Side-chain replacements in a minibinder against a DUF4304 domain-containing protein

Target, a DUF4304 domain-containing protein: MPLNGLFDNFVTAVGDQLAGYGFERGEDGPVFRLFSPEGDALIIEVQISDHSSRSEKVFYINVALVLAPKWAWDRQRTGRPDSELPRHHNGMWRRRLGSSGLWGDDQWRIADDGTAAEVSDRVRRHLEAIVPQLLPLLDRAVVLDGTPDILGPGGWLLRAWLLAEQGPTRELKHLLFAERPAHTHNSVPVRTVWNYANSRAAAEVSRRRYDGDGPSRN

Starting binder: SKEEREALAAYKKAQKLRKKLAKYGEAPKEDMEVLRKIVKNENEAVSDLAAEVYLEMNRGNAAAKARKKR

Modelled complex:
Amino acid sequence: MPLNGLFDNFVTAVGDQLAGYGFERGEDGPVFRLFSPEGDALIIEVQISDHSSRSEKVFYINVALVLAPKWAWDRQRTGRPDSELPRHHNGMWRRRLGSSGLWGDDQWRIADDGTAAEVSDRVRRHLEAIVPQLLPLLDRAVVLDGTPDILGPGGWLLRAWLLAEQGPTRELKHLLFAERPAHTHNSVPVRTVWNYANSRAAAEVSRRRYDGDGPSRN
Amino acid sequence: SKEEREALAAYKKAQKLRKKLAKYGEAPKEDMEVLRKIVKNENEAVSDLAAEVYLEMNRGNAAAKARKKR
């Protein structure tokens, strides 16, 4: 079978497996998304490497968690349309499935029927191991009530973005400025989520004035 | 009241640290720790000022670090 047919069959097999969990394949590539009702997304994305050739497909398998508020903020600030769907690089939490271990940055390679069969089997087993652990991350209570170990030391920032939907509350302020671990300091992420929280408060004040001055709505 | 005097003192301290940052372009870790304590103040205007100055200190310290790497 031609190399592109082997790769396409692999992607189809991944999609069939992920469909059992509710993921849907994007129309613009091998991107698989599962949305929560709030619009948060788990993304599994096959990213073709520029190191691919006519004799082999080389690629990464990216795993990401995108939070709806962060993605909306990113679209607004970069002028992207509201209808644009997130990709793996829009995730606040990002990992790769490794070809030599469960998690890792090493690439996958399909060159012939044999490698295609081996890769398909190993990826299937990786997805069976990780997808059940990822699904709970689409429940905001899971992220808000305690940082799951799978999120690692960056989980506080995901919690911050979820808290920020209620505006610049005392709880958010203490998380960002009083309780945040020193070894995770980077002012850009903290400033960004704080600005988002304040923009939500400003929008809420404007909406309330409109509702109070206009026709009755609720 | 005691609470009002304490909030005013904390507010003035945060503003003093803001002026010190403007003068020197960066802030020592000790100044940042003072702001982390002021953030906990029950007066929201005081707490908000401390959070703003903390962010300004982070930006100033990052800029200073970038200049020293050149």

All structures and outcomes here were predicted by a model, and none was tested in the lab.

1. The first design made replacements V39W and E44Q in the starting binder, the initial baseline. V39 in helix 2 had rested against target K173 and F177, and E44 in helix 3 had formed salt bridges with target R170 and K173. The result was a poorer predicted binder and was dropped. The model could not place it reliably, perhaps because of tryptophan's bulk, although the lost charge was not tested separately.

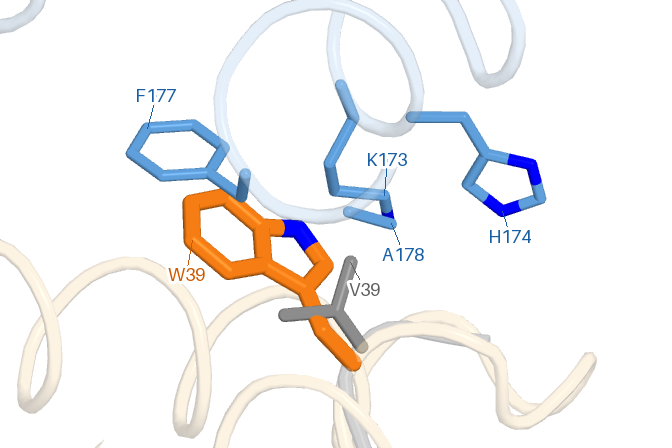
V39W overlaid on the baseline pose near target K173, H174, F177 and A178, with the old side chain gray, the new one orange and target residues blue. These views use one predicted model apiece and draw its polar contacts as dashes; the text counts only contacts that most of the models share.

2. R59E reversed a charge in helix 3, where the arginine had lain against target R191, itself positive. This was computed to be favorable and became the baseline. E59 formed a salt bridge with R191, as did binder E52, while binder E44 lost its bridge to target R170. Turning repulsion into attraction probably explained the gain.

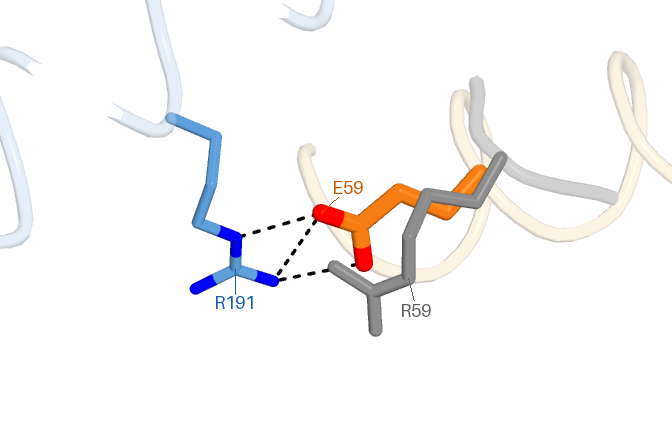
R59E beside target R191.

3. K29Q, D48I and A51T came together. K29 in helix 2 had grazed target H183; in helix 3, D48 had paired with target K173 and A51 had sat against target F177 and W194. By the model, this design was far less likely to bind, and the baseline stood. No dependable complex emerged. Removing an acid beside a lysine, or putting a hydroxyl against aromatic rings, could each have contributed.

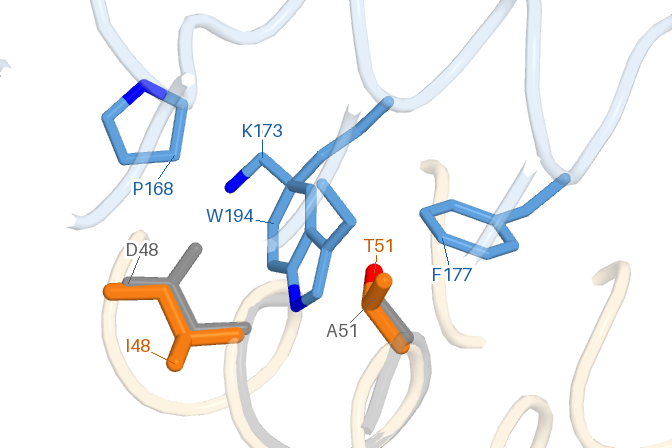
D48I and A51T overlaid on the baseline pose, with target P168, K173, F177 and W194.

4. E52K and E59D altered the helix 3 glutamates that bridged to target R191, of which E52 had also hydrogen-bonded to target W194. The pair was computed to be unfavorable and was not kept. D59 retained the salt bridge, but K52 found no lasting partner, and binder L55 lost touch with target V190. Either the added positive charge or the shorter acid may have been responsible.

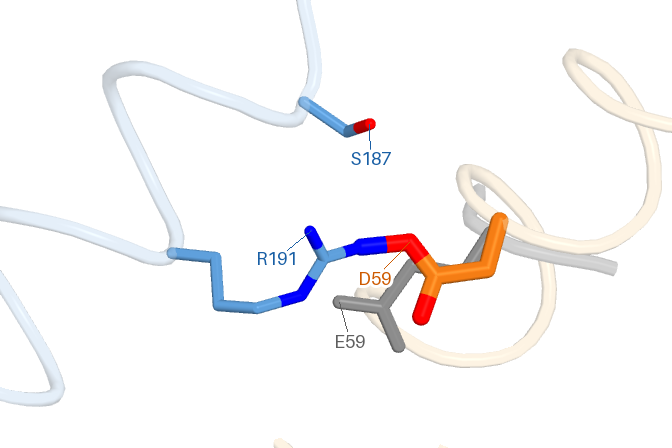
E59D with target S187 and R191.

5. Y54V and L55E changed neighbors in helix 3. Y54 had leaned on target F177 and hydrogen-bonded to the backbone of target A182, while L55 had nestled among target F177, V190, R191 and W194. This was a much poorer predicted binder and was discarded. Its position on the target was uncertain. A carboxylate is costly to bury in a largely hydrophobic patch, and valine probably could not cover the surface that tyrosine had.

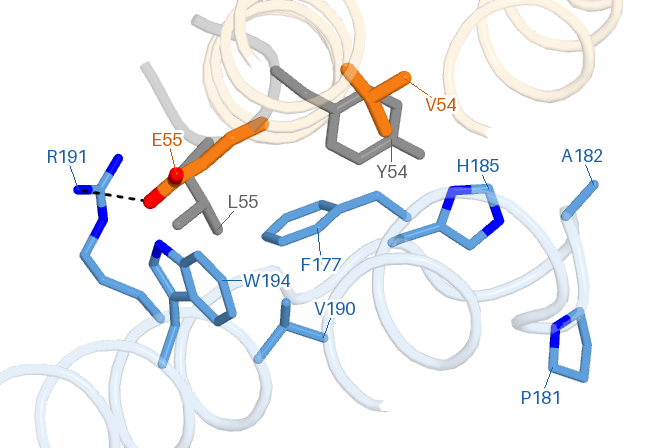
L55E and Y54V with target F177, A182, V190, R191 and W194.

6. A51L alone enlarged the helix 3 alanine that touched target F177 and W194. The replacement was computed to be strongly unfavorable, so alanine stayed. The model found no convincing bound arrangement, suggesting that leucine's shape fitted poorly against these rings in this baseline.

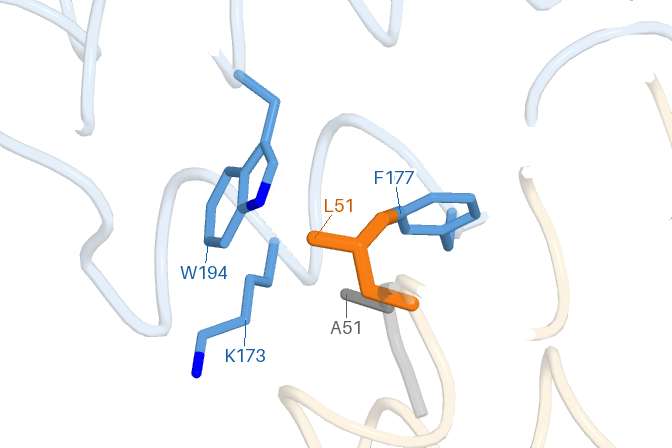
A51L among target K173, F177 and W194.

7. The next design combined V39E, Y54L and E59Q. V39 had contacted target K173 and F177, Y54 had met target F177 and the A182 backbone, and E59 had paired with target R191. The model rated it far less likely to bind, and it was set aside. No reliable contacts could be read. A charge beside F177, a missing aromatic ring and a neutralized salt bridge were all plausible costs.

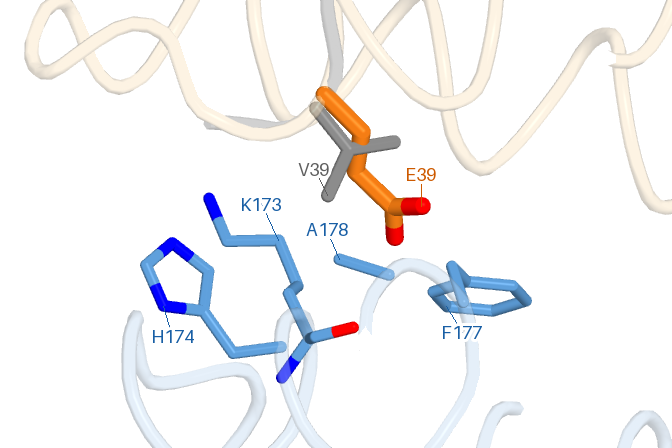
V39E superimposed on the baseline pose, near target K173, H174, F177 and A178.

8. K40I was paired with L55F. K40 in helix 2 had touched target A178 and hydrogen-bonded through its backbone to target R170; L55 had filled the space between target F177, V190, R191 and W194. The design was a much poorer predicted binder, leaving the baseline unchanged. It did not dock convincingly. Phenylalanine kept position 55 hydrophobic, so shape may have mattered there, though K40I could also have done the damage.

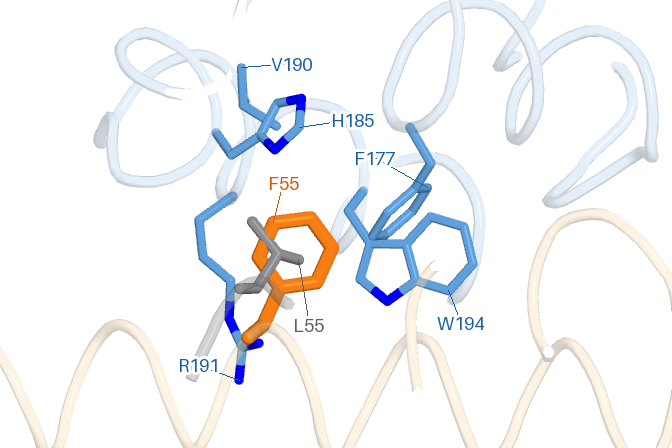
L55F with target F177, V190, R191 and W194.

9. R36A and D48E shortened one side chain and lengthened another. R36 in helix 2 had hydrogen-bonded to the target backbone at F177, A178 and R180 and lain against A178, P181 and A182; D48 had bridged to target K173. The combination was computed to be unfavorable and was dropped. A36 only brushed F177 and A178, and E48 held no persistent contact. Keeping the charge at 48 had not preserved the bridge, and either loss could have explained the result.

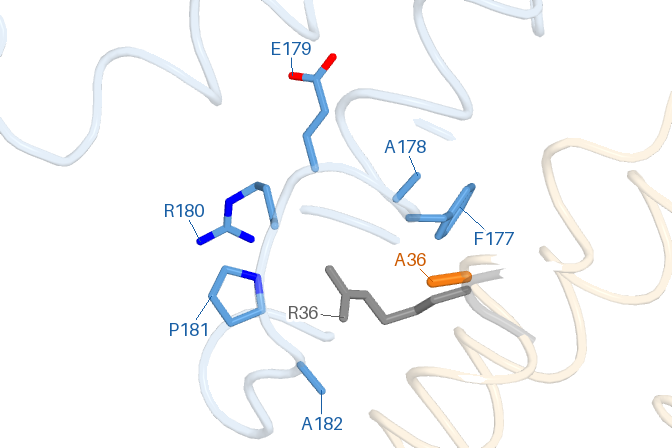
R36A beside the target stretch from F177 to A182.

10. K29E and A62D added acids to helices 2 and 3. K29 had only skimmed target H183, and A62 had had no regular partner. This design was far more likely to bind, by the model, and became the baseline. D62 hydrogen-bonded to both the backbone and side chain of target S187, while E29 lightly touched target P181, A182 and H183. Binder M32 gained contact with A182 and binder E44 regained target R170, although binder R36 lost hydrogen bonds to the target backbone. The D62 bonds were the most visible explanation, but K29E may have shared the credit.

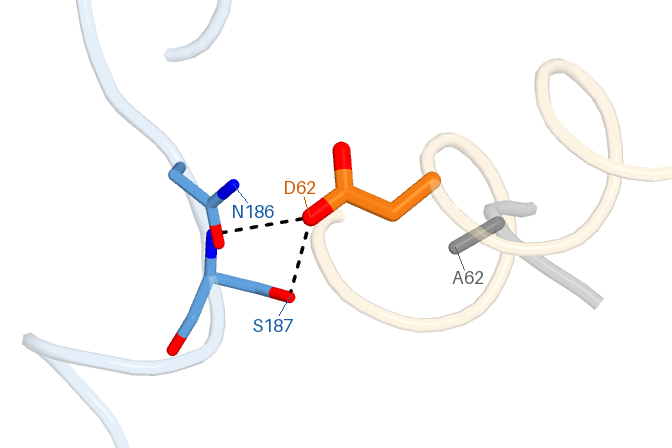
A62D with target N186 and S187.

11. R36V, N41W and S47E spanned the loop between helices 2 and 3. R36 had rested on target A178, the N41 backbone had hydrogen-bonded to target R170, and S47 had hydrogen-bonded to target K173. The set was computed to be highly unfavorable and was rejected. With no trustworthy complex, the cause stayed unclear. Asparagine often adopts turn geometries that suit other residues poorly, so N41W might have disturbed the loop.

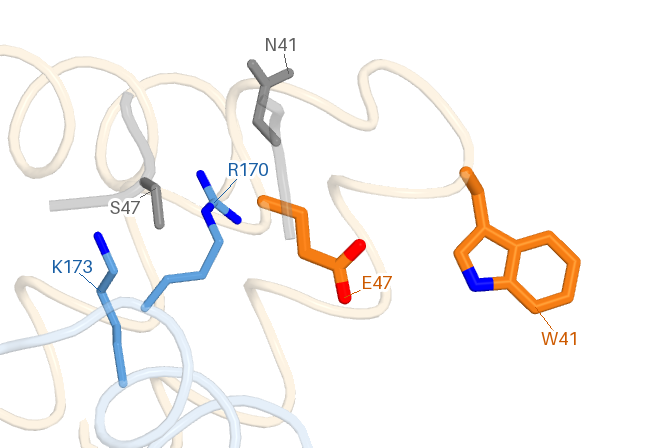
N41W and S47E overlaid on the baseline pose, with target R170 and K173.

12. E59D, this time alone, shortened the acid that paired with target R191. It gave a much poorer predicted binder, and glutamate was retained. D59 still bridged to R191 and added a hydrogen bond to target S187, while binder E52 lost its bridge to R191. Glutamate's longer reach probably allowed a better geometry around the arginine, but the contacts did not account for so large a drop.

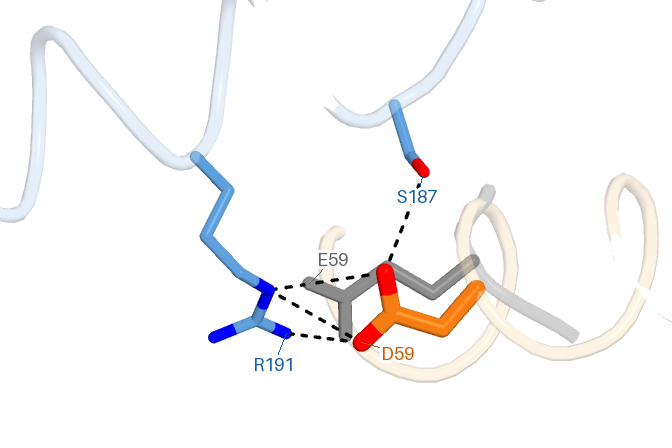
E59D shown with target S187 and R191.

13. E42S, L55Y and E59N were made together. Loop residue E42 had grazed target R170, L55 had sat among target F177, V190, R191 and W194, and E59 had bridged to R191. By the model, binding was far less likely, and the baseline held. No clear binding mode appeared. As in design 8, an aromatic ring may have crowded the leucine's site, and asparagine could not supply a salt bridge.

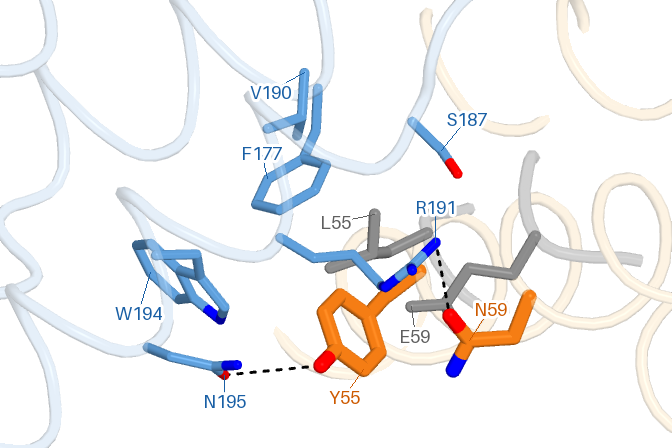
L55Y and E59N with target F177, S187, V190, R191 and W194.

14. V39W returned alongside M32I and E42Q. V39 had contacted target K173 and F177, M32 in helix 2 had touched target A182, and E42 had skimmed target R170. The design was computed to be strongly unfavorable and was not kept. W39 lay against target K173, H174 and F177, and the backbones of W39 and Q42 hydrogen-bonded to R170. However, I32 made no consistent contact, and binder R36 and K40 came off target A178. The large ring may have shifted helix 2, gaining contacts at its neighbors' expense.

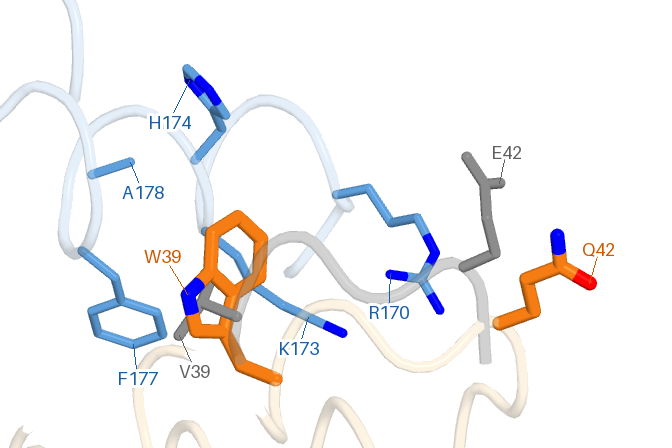
V39W and E42Q with target R170, K173, H174, F177 and A178.

15. L8E in helix 1 accompanied A51I and N58L in helix 3. L8 had had no stable contact with the target, A51 had touched target K173 and F177, and N58 had hydrogen-bonded to target H185 and rested on S187. This was a better predicted binder and became the baseline. I51 reached target W194 as well as K173 and F177, L58 settled against target A182, S187 and V190, and E8 stayed out of the interface. Broader hydrophobic packing probably outweighed the hydrogen bonds lost at binder positions 47, 54 and 58. Given design 6, isoleucine's branching may have suited position 51 better than leucine's, or the other replacements made since then may have created room.

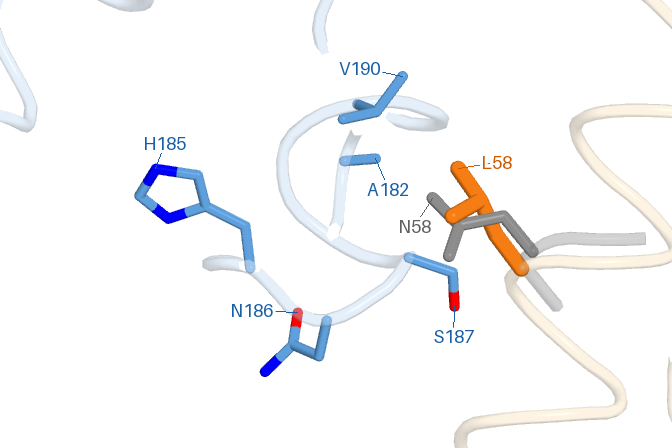
N58L with target A182, H185, S187 and V190.

16. E42W and Y54M replaced the loop glutamate that brushed target R170 and the tyrosine lying against target F177 and A182. The model judged the design far less likely to bind, and it was discarded. Its placement was unreliable. Losing the ring at 54 was a plausible cause, consistent with designs 5 and 7, although Y54 was never replaced alone.

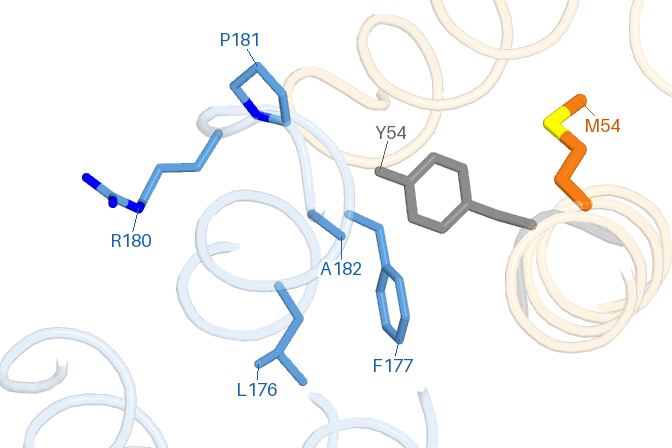
Y54M superimposed on the baseline pose, near target L176, F177, R180, P181 and A182.

17. E44P and E52R removed acids from helix 3, where E44 had bridged to target R170 and K173 and E52 to target R191. The design was about as likely to bind, by the model, and the baseline was kept. Neither new residue held a contact with the target. Binder Y54 regained a hydrogen bond to the target R180 backbone, and binder L55 lost target V190. These salt bridges appeared dispensable here, and proline was perhaps tolerated because it sat near the start of the helix.

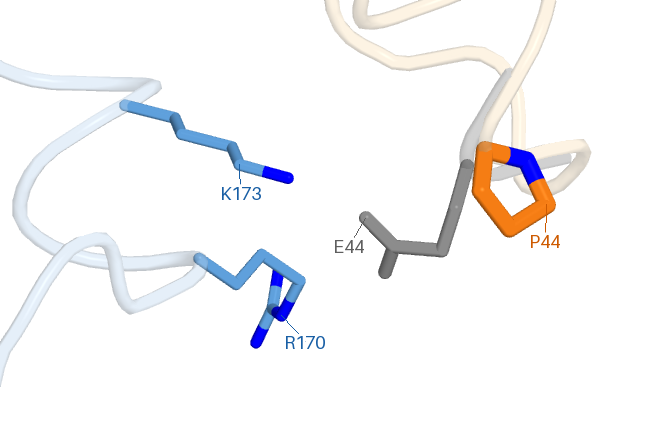
E44P with target R170 and K173.

The best design overall was design 15, a far better predicted binder than the start, with a confidently modelled interface. It carried L8E, K29E, A51I, N58L, R59E and A62D.

Final sequence: SKEEREAEAAYKKAQKLRKKLAKYGEAPEEDMEVLRKIVKNENEAVSDLAIEVYLEMLEGNDAAKARKKR

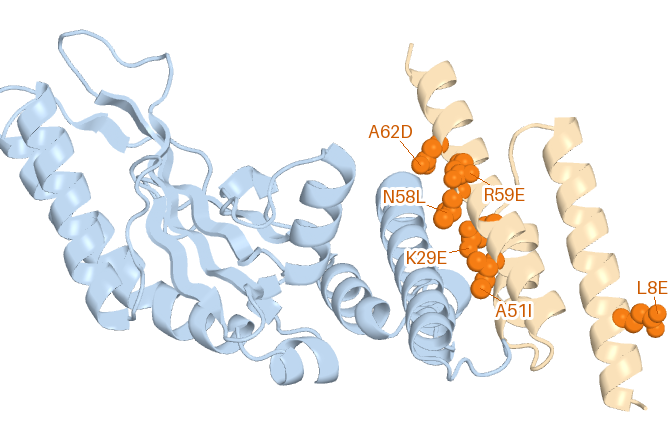
The final complex, with the target pale blue, the binder pale orange and side chains that differ from the start as orange spheres.

The predictions favored a closely fitted hydrophobic face over target F177, V190 and W194 and the adjacent A178 and A182. On the binder, that meant a compact valine at 39, isoleucine at 51, tyrosine at 54 and leucines at 55 and 58, with the long side chains of R36 and K40 lying over A178. Around this face they favored acids of particular lengths: glutamate at 59 for target R191, aspartate at 48 for target K173 and aspartate at 62 for target S187. The evidence was cleanest at 59, which was changed alone, whereas most other preferences were inferred from combined replacements. The salt bridges from binder E44 and E52 seemed optional in the final design.

The predictions argued against arginine or the shorter aspartate at 59, and against leucine at 51. Less directly, they disfavored aromatic or acidic side chains at 39 and 55, removal of the ring at 54 and short side chains at 36.